Scientist: The target is a C2 domain-containing protein from Pancrustacea: MLAFVMSSDDFTLGEIHLELTLTKGQLEVVVSSARGLPSAASGQDPDTYVKTYLKEGERRIHKRKTRVTKHSRRPKFNQTLRYGAQDALGRSLLVMVWERQRGFEHNQGIGVAEISLAKLEQGQRPLVGWYRLLPVSSVMRVDSDSGDSTR

The starting minibinder is: MPSLREQLKEQIKALFAAAARNPRVARRLQRKHARVGRLLAFSFDDIVAAMERSGGDNDLLRNPEAMAKLREVFRQVGLSDADFDETVRAVQ

The two are predicted to dock like this:
Amino acid sequence: MLAFVMSSDDFTLGEIHLELTLTKGQLEVVVSSARGLPSAASGQDPDTYVKTYLKEGERRIHKRKTRVTKHSRRPKFNQTLRYGAQDALGRSLLVMVWERQRGFEHNQGIGVAEISLAKLEQGQRPLVGWYRLLPVSSVMRVDSDSGDSTR
Amino acid sequence: MPSLREQLKEQIKALFAAAARNPRVARRLQRKHARVGRLLAFSFDDIVAAMERSGGDNDLLRNPEAMAKLREVFRQVGLSDADFDETVRAVQ
């Protein structure tokens, strides 16, 4: 009799590691790595990148992107994305993990984290840690990222 | 006492174990194991939310919205509604 065994890892979109620092001039977002990402639809390890926005209510502005990291469910991005400190004030940071698709399909959002910047604005130490990825629909309507170069 | 998320994980595992008692279904699930995992990863928080909206009852089988999401996982890996219905009967 064949058996089908499921792992607890089959129930998560994963986590993303971030280091957020607010200086007098800049918000620095170090996108370090992710872990526990789902496999691609093919069953292979996915190609992924991270897109960030500043968010105020339902408004999303100042898109930034990392390069694509290929073939990993535990990508190491190690990239710093920057915002002007004035642009960050009073807003939250939206961090989205995207899966790059090939051919005629649009890239797919894997998950999202929304991080309050209030503690940084109050002069607290950098925020460093793992953030759980939630379904993109839980925070916002999903944008197509196919060919988008708007900033 | 285990959390709602832990209870749901165990109930979903039991559902798929019941499905796998049918050798044809077991073979399909094994061939599509990565896709099943992906589909569950994308669905689980939605299933949790559906259970939370119904309030107080942690029984997966009595939540139509949650069960509809699991039926769709079956469909997406090539299993029929009849396969799903048989599985639900077998897990009870």

Colleague: Every structure and binding outcome here comes from computation rather than experiment.

Scientist: In the first round, does A41S make the binder weaker?

Colleague: No, it is predicted to bind more strongly. Binder A41, on helix 2, makes a backbone-to-backbone hydrogen bond with target D10. Serine keeps it, adds hydrogen bonds to the backbones of target D9 and T12, and touches target P38. A small hydroxyl seems well suited to this stretch of backbone. Binder H33 also gains a hydrogen bond to the backbone of target V5. S41 carries forward.

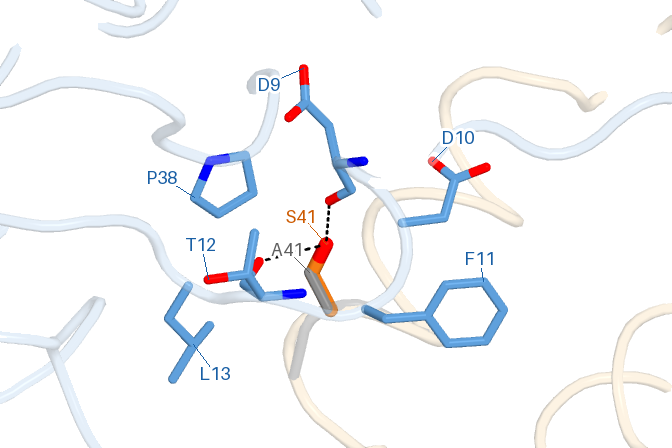
A41S beside target D9, D10, T12 and P38, with the old side chain gray, the new one orange and target residues blue. In every panel, a dashed line is a polar contact in that particular model; the text follows the consensus of the predictions, so the two can differ.

Scientist: Can you tell me whether F42W improves or worsens binding?

Colleague: It worsens predicted binding greatly. Binder F42, on helix 2, nestles against target L13, P38 and I110, whereas the tryptophan variant cannot be placed reliably. The larger ring may not fit this hydrophobic patch. F42 stays.

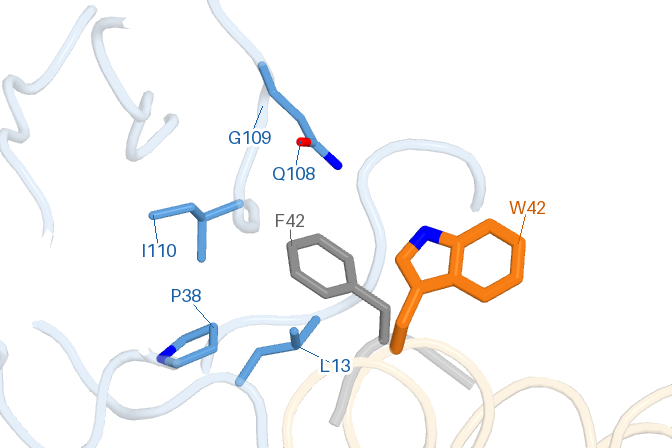
F42W laid onto the earlier design's pose, with target L13, P38 and I110.

Scientist: If we swap in G37N, does the binder hold on any differently?

Colleague: Yes, it is expected to lose some hold. Binder G37, on helix 2, only grazes target D10. Asparagine presses against that residue, but binder S41 loses its bond to the backbone of target D9, and binder A26 loses contact with target L2. The added bulk may nudge the binder out of position, so glycine remains.

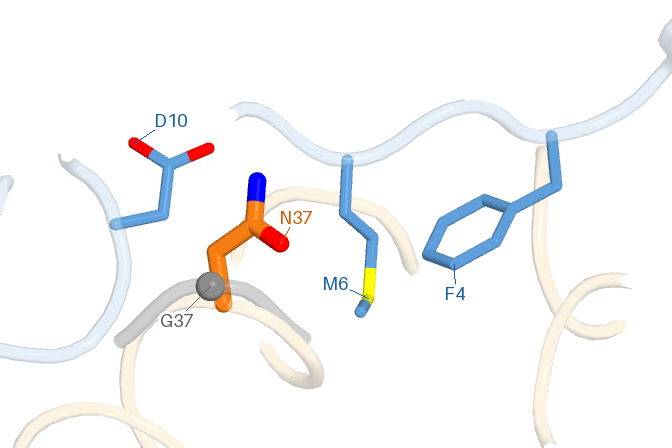
G37N with target F4, M6 and D10.

Scientist: Is it fair to say that F42L outperforms the current lead?

Colleague: No, it underperforms in the predictions and is dropped. The ring's contacts with target L13, P38 and I110 give way to an uncertain binding arrangement. Leucine is also hydrophobic, but perhaps too small to cover the same surface.

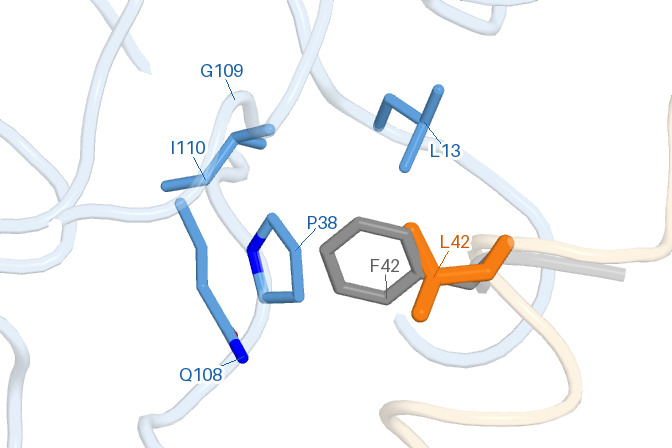
F42L near target L13, P38 and I110.

Scientist: Which direction does affinity move with L40K?

Colleague: Sharply downward, as computed. Binder L40, on helix 2, rests against target M6, and with lysine no dependable pose emerges. Putting a charge against a nonpolar methionine is plausibly costly. The current lead keeps leucine.

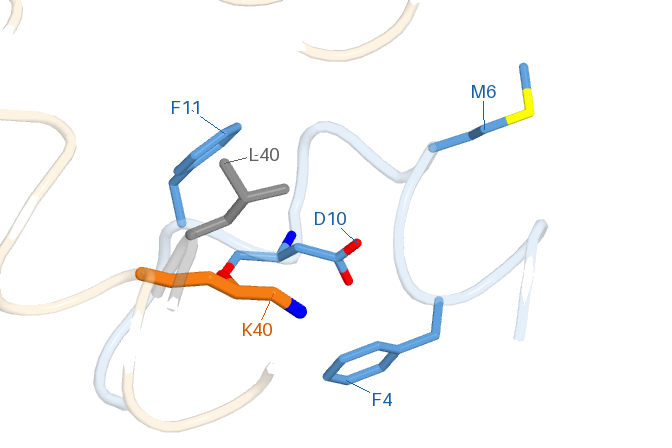
L40K with target F4, M6, D10 and F11.

Scientist: Does K9Q make it a weaker binder?

Colleague: No, a much stronger one by prediction, and Q9 joins the current lead. At this helix 1 position, both lysine and glutamine lie against target F11, so the contacts don't explain the gain. Removing a positive charge from the interface might help, but that is conjecture.

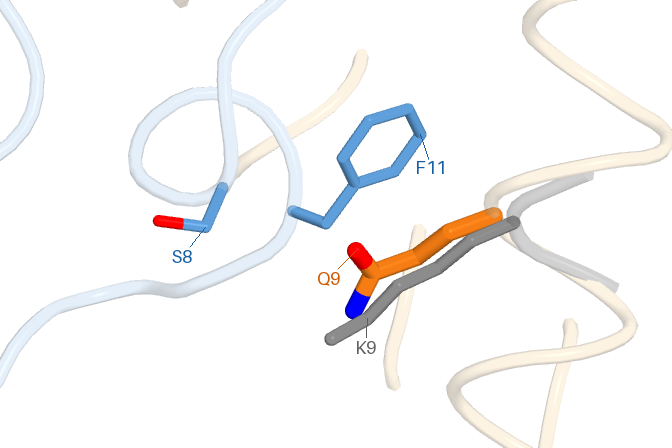
K9Q beside target S8 and F11.

Scientist: Does F42I improve or worsen binding?

Colleague: It worsens modelled binding severely and is discarded. Where phenylalanine sits snugly on target L13, P38 and I110, isoleucine merely brushes target L13 and P135. Binder S41 gains a bond to the backbone of target D10, but binder R38 loses its packing against target A40 and A41, and binder L40 parts from target M6. The short, branched side chain apparently cannot fill the ring's place.

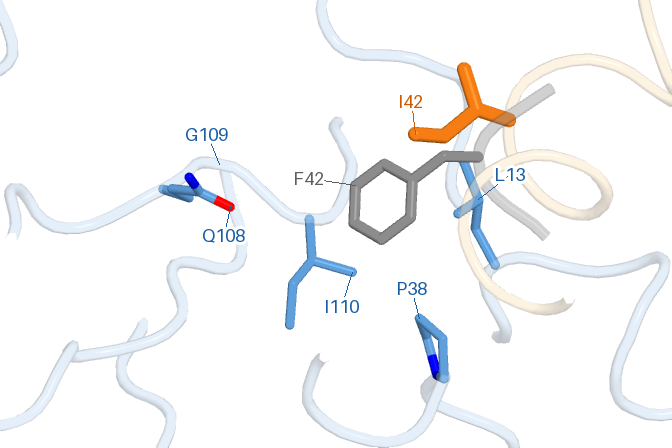
F42I with target L13, P38 and I110.

Scientist: With H33R swapped in, does the binder hold on differently?

Colleague: Yes, it is predicted to hold on better. Binder H33, on helix 2, contacts target F4 and hydrogen-bonds to the backbone of target V5. Arginine preserves both and adds a salt bridge with target D10. Its length and positive charge probably let it reach the carboxylate without giving anything up. R33 is kept.

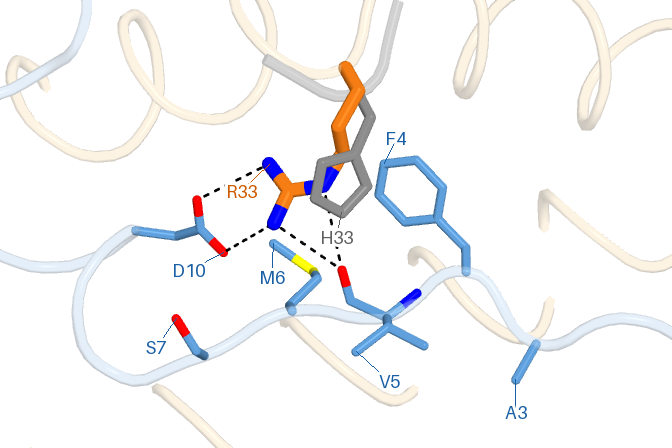
H33R among target F4, V5 and D10.

Scientist: Would you say F42M outperforms the current lead?

Colleague: No, its computed binding is weaker, so F42 remains. Methionine only skims target L13, G109 and I110, in place of the ring's close contact with target L13, P38 and I110. Taken with tryptophan, leucine and isoleucine, this suggests that the patch needs phenylalanine's size and flat shape as well as its hydrophobicity.

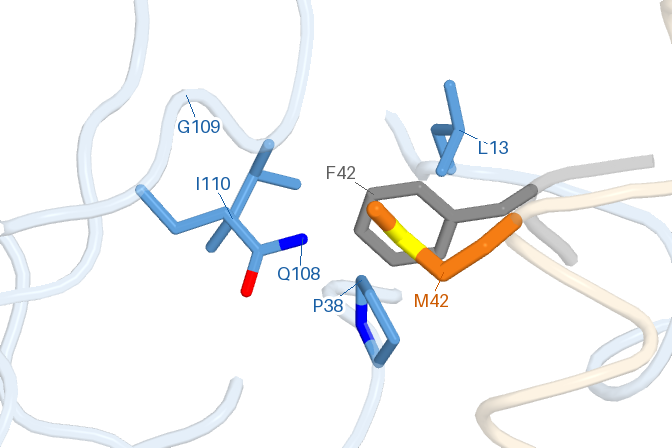
F42M near target L13, G109 and I110.

Scientist: Which way does affinity move with R35Q?

Colleague: Upward, according to the prediction. Binder R35, on helix 2, has no lasting contact with the target, while glutamine hydrogen-bonds to the backbone of target S42. Next door, binder A34 settles against target G43. The shorter, neutral side chain may sit more comfortably beside this target loop. Q35 carries forward.

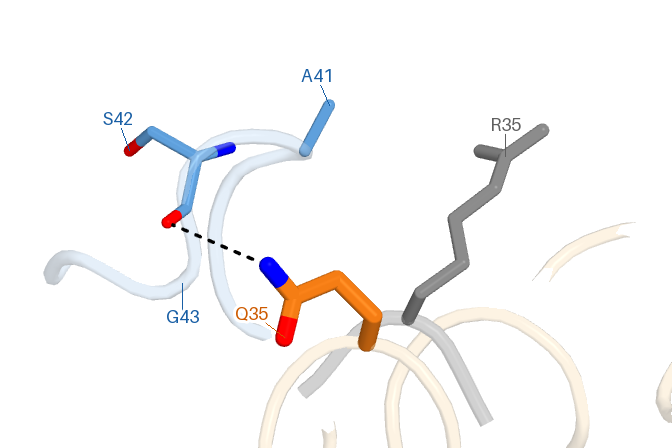
R35Q beside target A41, S42 and G43.

Scientist: Does L29Y weaken the binder?

Colleague: Yes, it is expected to be far weaker. Binder L29, on helix 2, leans on target F4, and the tyrosine variant has no trustworthy placement. A bulky ring with a polar tip may crowd a space that leucine fits. L29 stays.

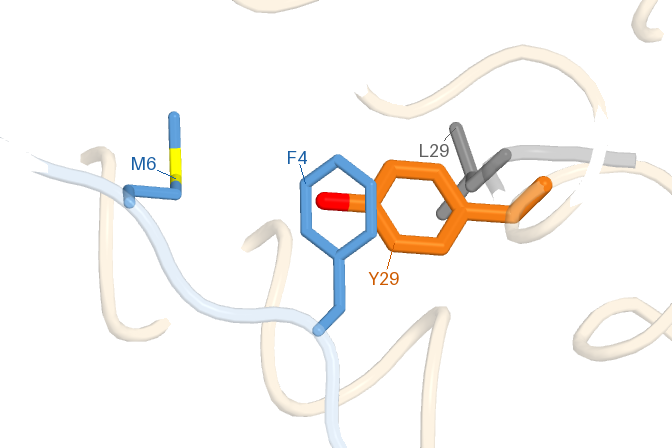
L29Y laid onto the earlier design's pose, with target F4 and M6.

Scientist: Can you tell me whether K13R helps or hurts binding?

Colleague: Neither; it looks neutral in the predictions. Binder K13, on helix 1, lies against target M6 and F11. Arginine does too, adding a hydrogen bond to the backbone of target M6, while binder I12 also picks up contact with that methionine. These additions bring no clear benefit, perhaps because the packing that both long side chains supply matters most. The current lead retains K13.

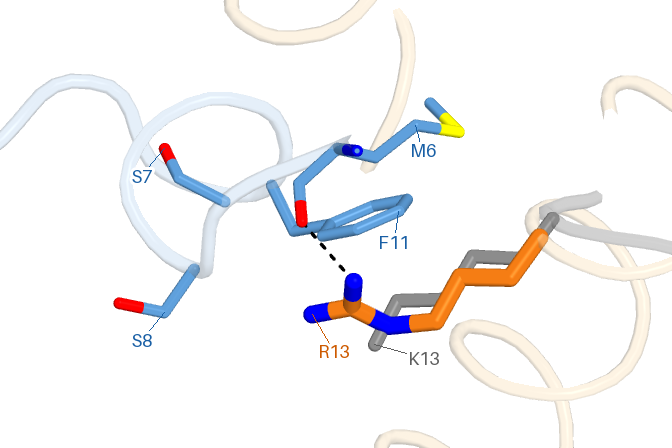
K13R with target M6, S7, S8 and F11.

Scientist: If we swap in R5Y, does the hold change?

Colleague: Not really; modelled binding is about the same. Binder R5, on helix 1, sits near target R132, another positive charge. Tyrosine replaces that pairing with a hydrogen bond to the same residue. That sounds favorable, so the contacts don't account for the flat result. The edit is not kept.

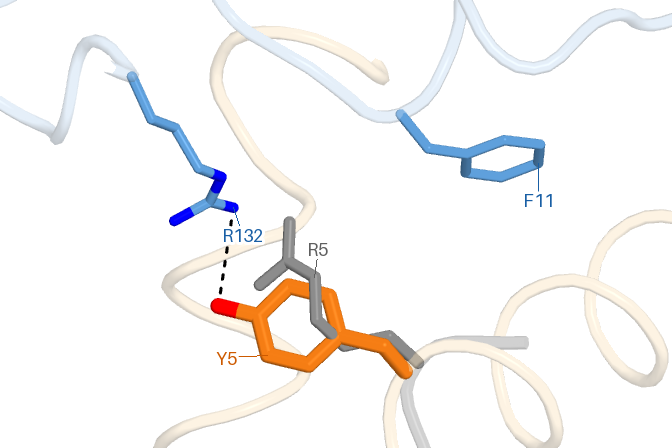
R5Y near target F11 and R132.

Scientist: Is it fair to say that R38L outperforms the current lead?

Colleague: No, its predicted binding falls far short. Binder R38, on helix 2, lies along target P38, A40 and A41, forms a salt bridge with target E99, and hydrogen-bonds to target Q108 and the backbone of target S39. Leucine retains only the contacts with target P38 and A41, having no polar group to offer. Binder A34, Q35 and F42 also lose their respective links to target G43, S42 and P38, suggesting that arginine anchors this whole region. R38 stays.

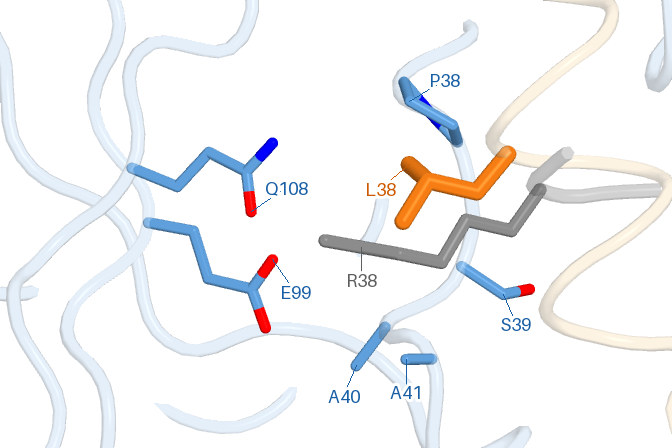
R38L with target P38, S39, A40, A41, E99 and Q108.

Scientist: Which direction does affinity move with R38F?

Colleague: Steeply downward in the predictions, so it is set aside. Of arginine's network, phenylalanine keeps only the contact with target A41. Binder A34 and Q35 again lose target G43 and S42, and binder S41 comes away from target P38. As with leucine, hydrophobic bulk seems unable to replace a charged, hydrogen-bonding tip.

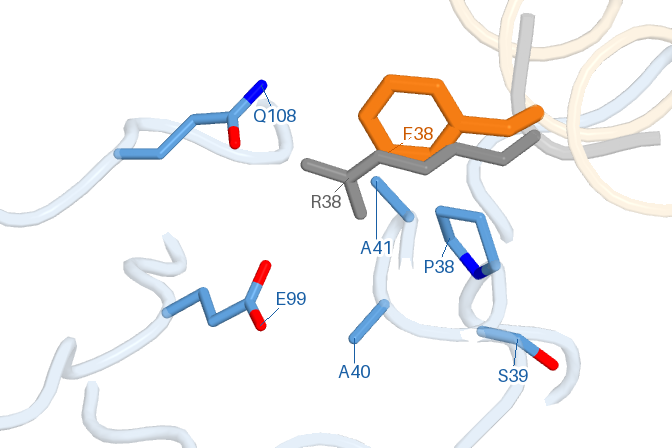
R38F beside target S39, A41, E99 and Q108.

Scientist: Which design comes out best overall?

Colleague: The one carrying A41S, K9Q, H33R and R35Q. It is predicted to bind far better than the start, with a confidently modelled interface. Its sequence is: MPSLREQLQEQIKALFAAAARNPRVARRLQRKRAQVGRLLSFSFDDIVAAMERSGGDNDLLRNPEAMAKLREVFRQVGLSDADFDETVRAVQ

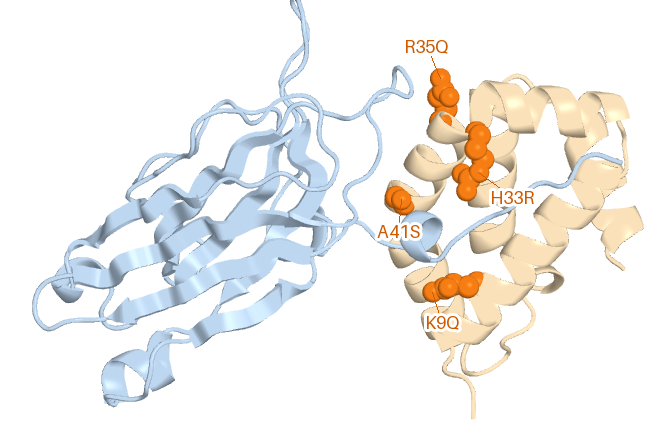
The whole final complex, with the target pale blue, the binder pale orange and the side chains changed by K9Q, H33R, R35Q and A41S as orange spheres.

Scientist: What does this target want from a binder?

Colleague: The predictions favor closely fitted hydrophobic side chains on binder helix 2: phenylalanine at 42 for target L13, P38 and I110, leucine at 29 for target F4, and leucine over lysine at 40. Around them, they favor polar groups with specific partners: arginine at 38 for target E99, Q108 and S39, arginine at 33 for target D10, and serine at 41 and glutamine at 35 for the target's backbone. On helix 1, which covers target F4, M6 and F11, glutamine is strongly preferred to lysine at 9, while R5Y and K13R make little difference.

The same predictions argue against tryptophan or aliphatic replacements at binder position 42, tyrosine at 29, asparagine in place of glycine at 37, and hydrophobic substitutes for R38. They tend to favor new polar contacts that leave the existing packing intact, though an extra contact alone does not guarantee a gain.